# Reading side-chain swaps at a nanobody interface

The target is an archaeal cobalt chelatase, or possibly one domain of it: MKINSSEVSTEGGIMSTRITVCNACCCGNVAKGNKEVPVQELRQAWKDNDLGQNAKLTISSCLGPCSHKNVVLITNQAERTWLGGIDSDEQYQEIIDWAVILEKQNPEAKLPDSLSSLKFNP

The starting binder is a nanobody (VHH): QVQLQESGGGLVQPGGSLRLSCAASGFFFFFYVMYWVRQAPEKGLEWVSTIIGSGGETYYADSVKGRFTVSRDNAKNTLYLQMNSLKPEDAAQYYCAKLGEDEYRELGVYRGQGTQVTVSS

The site is largely helical and rich in acidic residues. The binder's CDR1 loop lies across two target stretches, E41 to N49 and D89 to V100. CDR2 meets target D97 and Q105, while CDR3 reaches target D48 and D50. Numbering runs sequentially along each chain, without an antibody scheme.

Every structure and outcome here reflects how a prediction model sees the interface, and none is a laboratory measurement. Each variant is compared with the parent sequence, meaning the best design so far.

## CDR1 and its neighboring loops

Swapping F28R and F31H together gives a far poorer predicted binder. In the parent sequence, binder F28 rests against target E41, and F31 nestles among target E41, L42, A45, Y92, Q93 and I96. The variant cannot be placed reliably, so its contacts are unknown. Polar histidine may suit that partly hydrophobic patch badly, though either swap could be responsible.

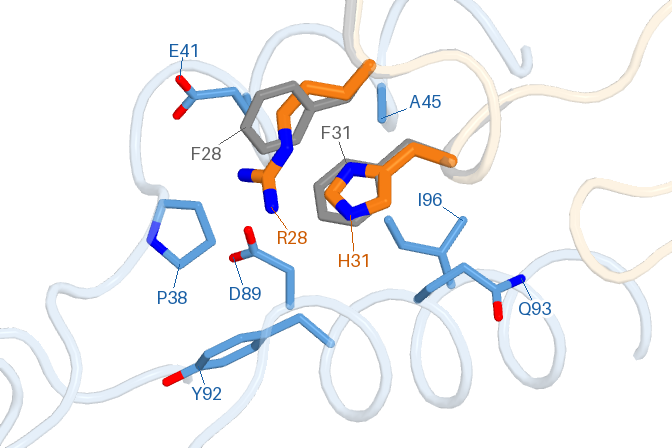
F31H and F28R are overlaid on the parent pose near target E41, A45, Y92 and I96, with old side chains gray, new ones orange and target residues blue. These views use one predicted model apiece and draw its polar contacts as dashes; the text follows the consensus of the predictions, so the two can differ.

With F28R and the CDR2 swap T50Y, predicted affinity falls steeply. Binder T50 only grazes target M1, and no dependable pose shows where a bulky tyrosine would go. Sharing F28R with the previous variant casts suspicion on the arginine without isolating it.

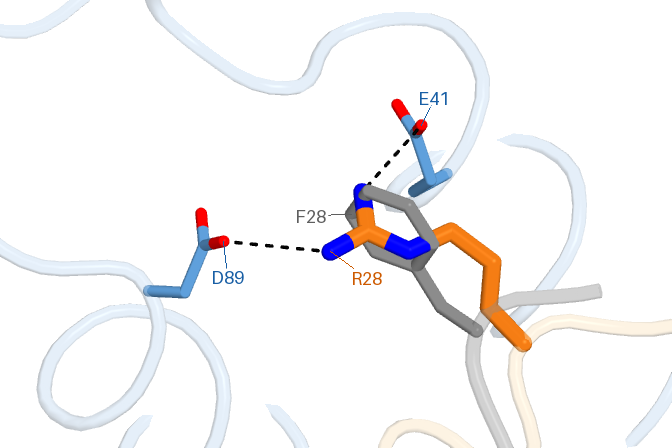
F28R is shown beside target E41 and D89.

The pair Y35D and G100V is predicted to be severely damaging. Binder Y35, in CDR1, has no consistent target contact, and G100, in CDR3, just brushes target D48. These contacts explain little, and the variant's placement is uncertain. Losing a ring or a flexible glycine might disturb the loops themselves.

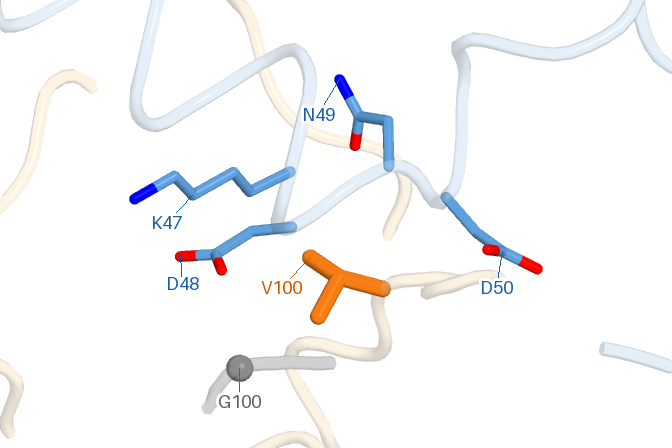
G100V is overlaid on the parent pose near target K47, D48, N49 and D50.

V33L alone makes a much poorer predicted binder. This CDR1 valine touches target V100 while its backbone hydrogen-bonds to target N49. Leucine is also hydrophobic, yet yields no convincing complex, suggesting that size and shape matter here.

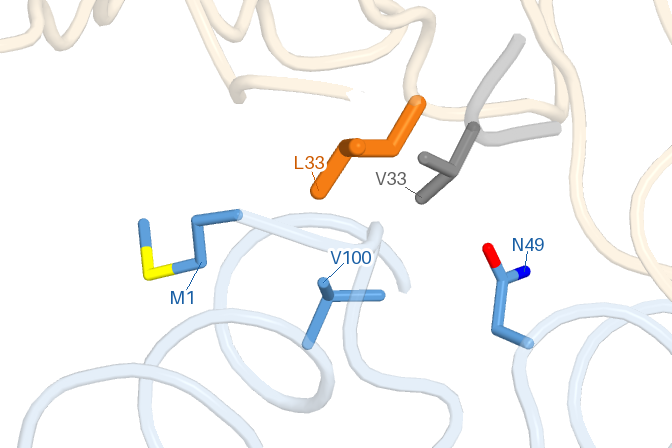
V33L is shown with target M1, N49 and V100.

Combining V33I with S54T lowers predicted affinity sharply. Binder S54, in CDR2, hydrogen-bonds to target D97 through both backbone and side chain. Each swap adds a methyl group that could crowd a close fit, but without a reliable pose or separate tests, neither can be singled out.

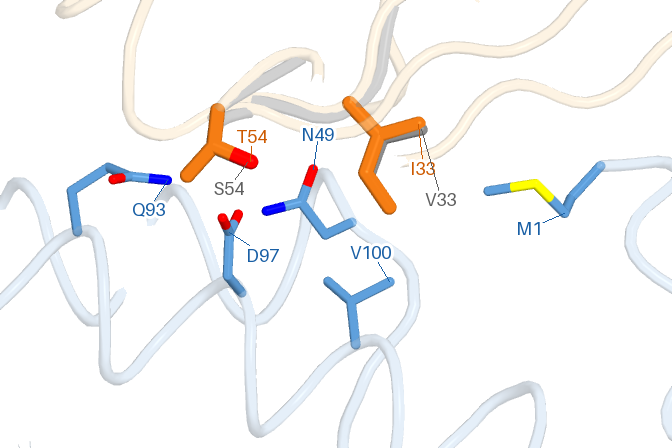
V33I and S54T are overlaid on the parent pose near target N49, D97 and V100.

Y32F is computed to be highly unfavorable. Binder Y32, in CDR1, lies against target A45 and D48, and removing just its hydroxyl leaves the model unsure of the complex. A polar tip may be valuable beside the acidic D48.

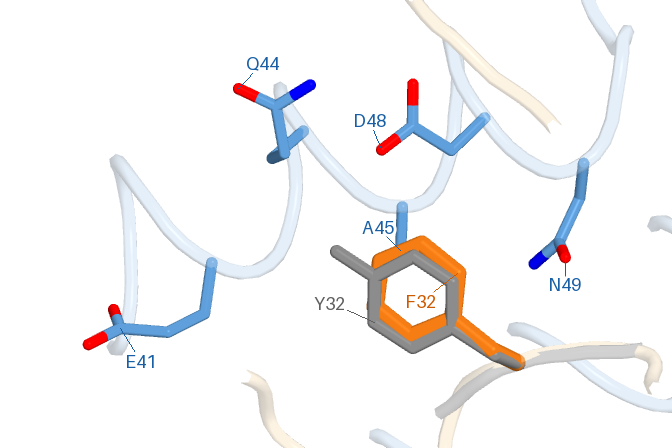
Y32F is overlaid on the parent pose near target A45, D48 and N49.

## Along CDR3 and CDR2

Predicted affinity falls a long way with L107P. Binder L107, in CDR3, leans on the target loop residue D50, whereas the variant finds no settled position. Proline shortens the side chain's reach and restricts the backbone, and either effect could matter.

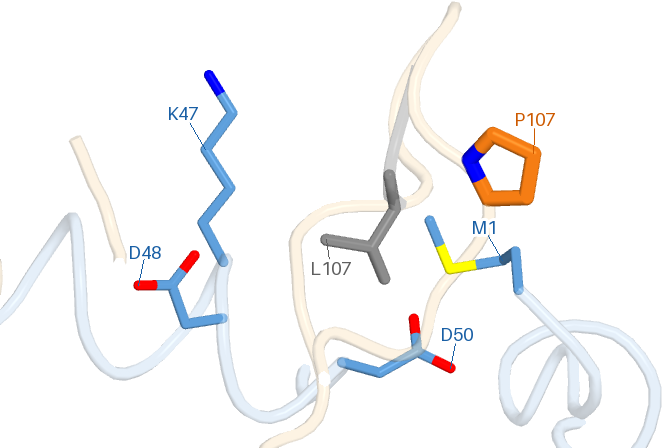
L107P is shown near target K47, D48 and D50.

The CDR2 variant carrying I52L and G56K is a far better predicted binder. Binder I52 touches only target D97, while L52 also reaches the hydrophobic V100 and I101. Binder Y32 gains a hydrogen bond to target D48, and position 56 makes no lasting contact before or after. Leucine branches farther from the backbone and plausibly fits this helix better, but lysine could also complement the acidic surface, so the credit cannot be divided. Both swaps enter the parent sequence.

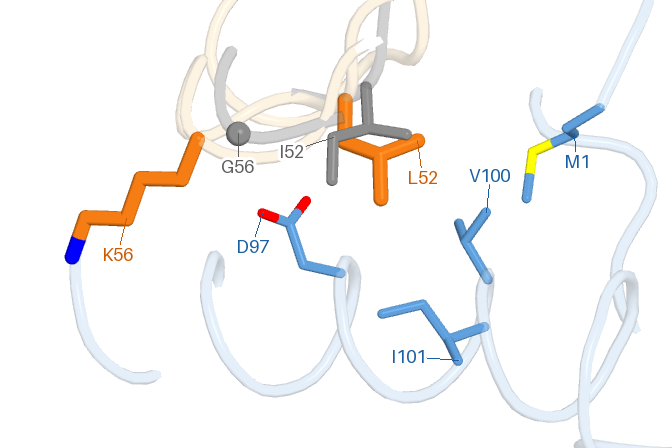
I52L and G56K are shown with target D97, V100 and I101.

Y59R is predicted to be damaging. Binder Y59, in CDR2, contacts target M1 and Q105 and hydrogen-bonds to the latter. Arginine keeps a hydrogen bond there and adds a salt bridge to target E7, but the ring's packing disappears, as does binder E57's contact with target I101. The new charge pair apparently does not repay those losses.

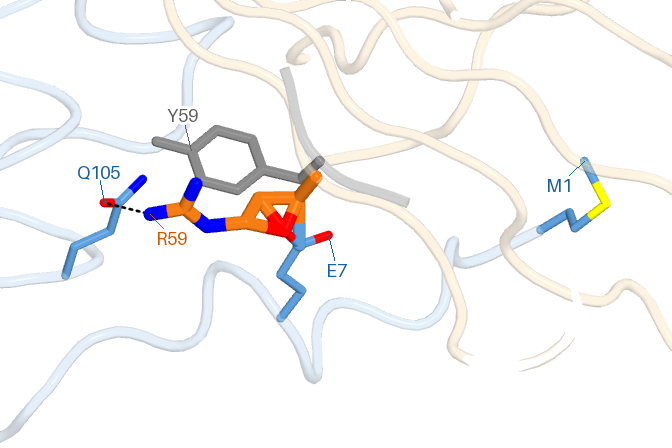
Y59R is shown with target M1, E7 and Q105.

At the same position, Y59N gives a poorer predicted binder. The short asparagine scarcely reaches target Q105, and packing is lost between binder V33 and target N49, and between binder E57 and target I101. Both swaps at 59 suggest that polarity cannot replace the ring.

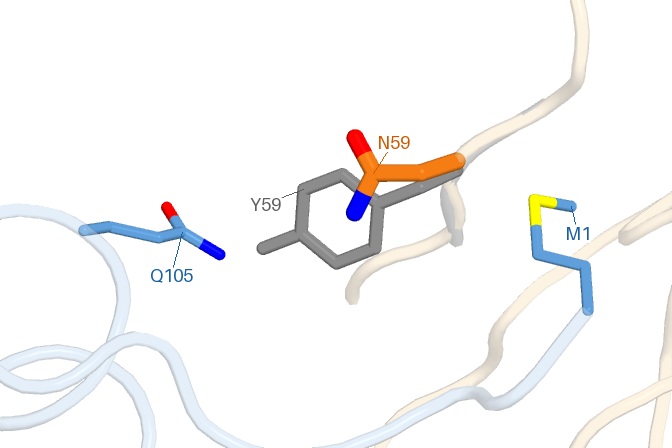
Y59N is shown beside target M1 and Q105.

G53N together with L107F is computed to be strongly unfavorable. The backbone of binder G53, in CDR2, hydrogen-bonds to target D97, and binder L107 meets target D50. Added bulk could obstruct either approach, though the variant has no trustworthy pose to show which.

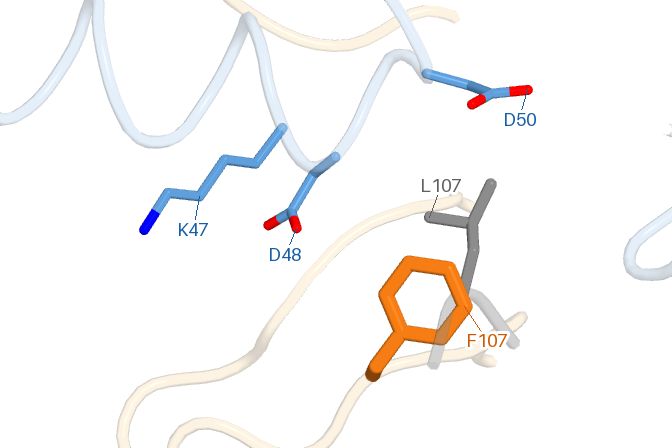
L107F is overlaid on the parent pose near target K47, D48 and D50.

With V109E, predicted affinity drops heavily. Binder V109, in CDR3, makes a hydrophobic contact with target I3, and the variant's arrangement is unresolved. Glutamate is probably a poor partner for isoleucine, and it brings negative charge toward an acidic site.

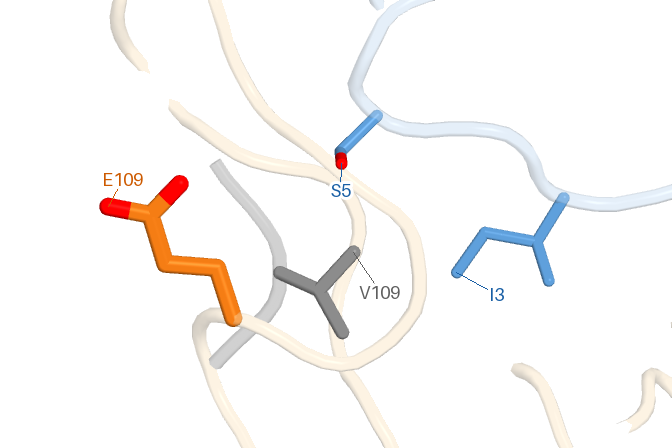
V109E is overlaid on the parent pose near target I3 and S5.

## Where CDR1 and CDR2 meet the helices

F30M is predicted to be advantageous. In CDR1, methionine keeps the phenylalanine's contacts with target D89, E90 and Q93 and adds a backbone hydrogen bond to Q93. Binder G53 also gains a backbone hydrogen bond to that glutamine. The slimmer, flexible side chain may let both loops settle against the helix. M30 joins the parent sequence.

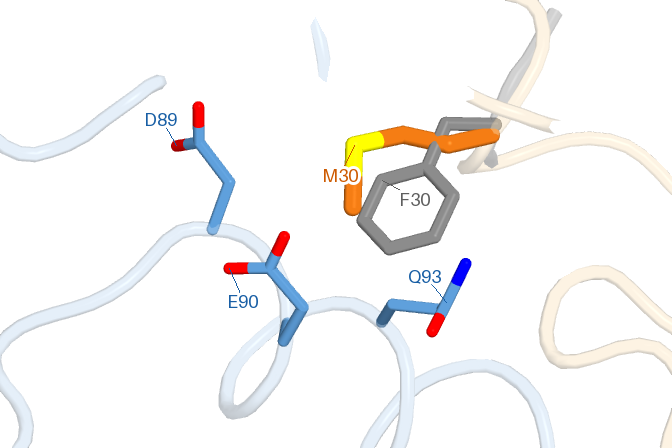
F30M is shown with target D89, E90 and Q93.

Pairing G53Q with S54G produces a much poorer predicted binder. In the parent sequence, binder G53 hydrogen-bonds to target Q93 and D97, and S54 to D97, but the variant has no credible placement. Glutamine may crowd the turn, while glycine removes serine's hydroxyl, and their effects cannot be separated.

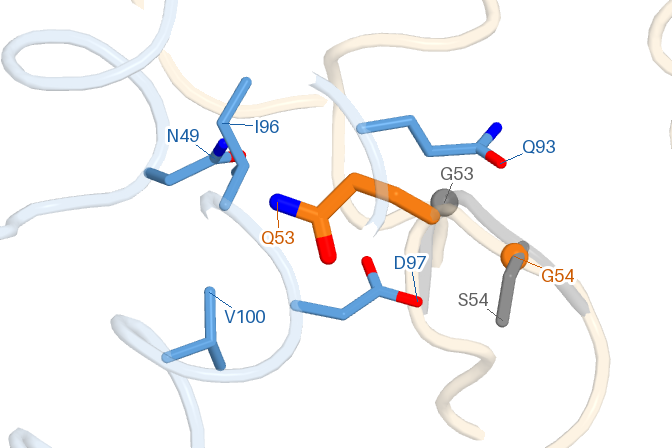
G53Q and S54G are overlaid on the parent pose near target Q93, I96 and D97.

Y32R is predicted to be tolerated, with little change either way. Arginine gives up tyrosine's contact with target A45 but stays against D48 and forms a salt bridge with it, while binder F31 picks up target D89. Read alongside Y32F, this supports a preference for a hydrogen-bond donor here. The parent sequence keeps Y32.

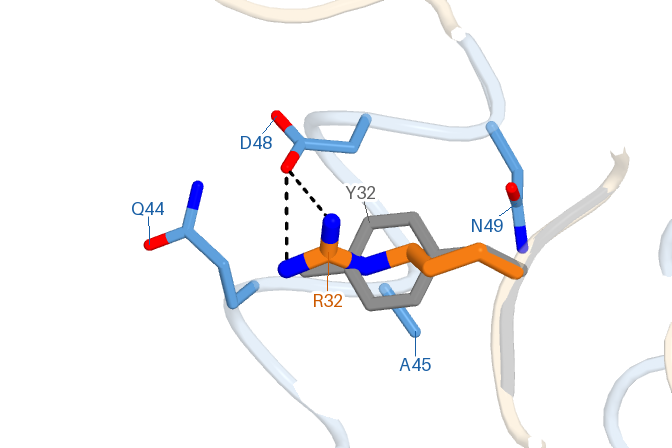
Y32R is shown near target Q44, A45, D48 and N49.

Predicted affinity falls when L52T and E57I are combined in CDR2. Binder position 57 contacts target I101 with either side chain. T52, however, only skims target D97 and loses leucine's reach to V100 and I101, making it the likelier cause, although it is not tested alone.

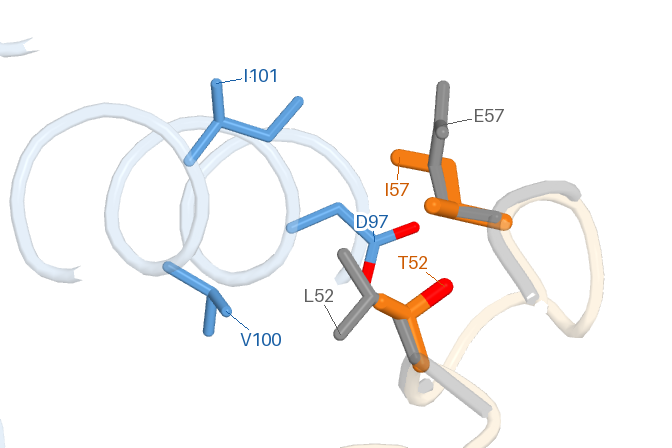
L52T and E57I are shown with target D97, V100 and I101.

## The whole interface

The best design carries F30M, I52L and G56K. It is a far better predicted binder than the start, with a confidently modelled interface: QVQLQESGGGLVQPGGSLRLSCAASGFFFMFYVMYWVRQAPEKGLEWVSTILGSGKETYYADSVKGRFTVSRDNAKNTLYLQMNSLKPEDAAQYYCAKLGEDEYRELGVYRGQGTQVTVSS

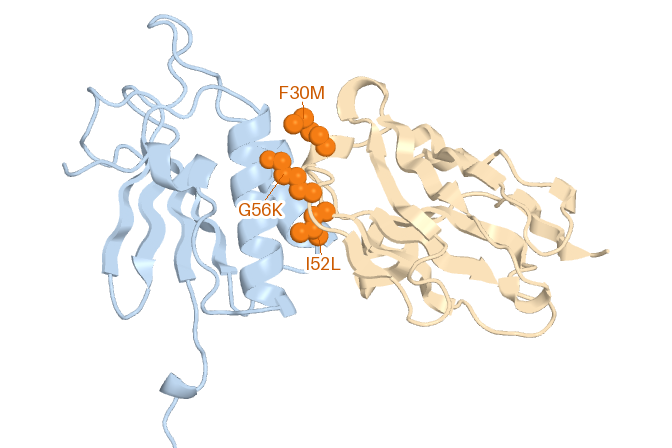
The whole complex shows the target in pale blue and the binder in pale orange, with the side chains changed by F30M, I52L and G56K as orange spheres.

The predictions favor a binder whose CDR1 covers the helices with nonpolar side chains: F28 beside target E41, flexible M30 beside Q93, aromatic F31 among L42, Y92 and I96, and compact V33 against V100. Binder position 32 appears to need a polar tip, from tyrosine or arginine, near target D48, which also forms a salt bridge with binder K98.

In CDR2, they favor L52 against target V100 and I101, accompanied by binder K56. Small G53 and S54 supply hydrogen bonds around target D97, and the Y59 ring covers target Q105. In CDR3, they favor keeping the aliphatic L107 and V109.

The predictions argue against extra bulk at binder position 33, a bare phenyl ring at 32, loss of the ring at 59, proline at 107 and negative charge at 109. Less directly, the paired swaps warn against polar replacements at 28, 31 and 52, and against adding a side chain at 53.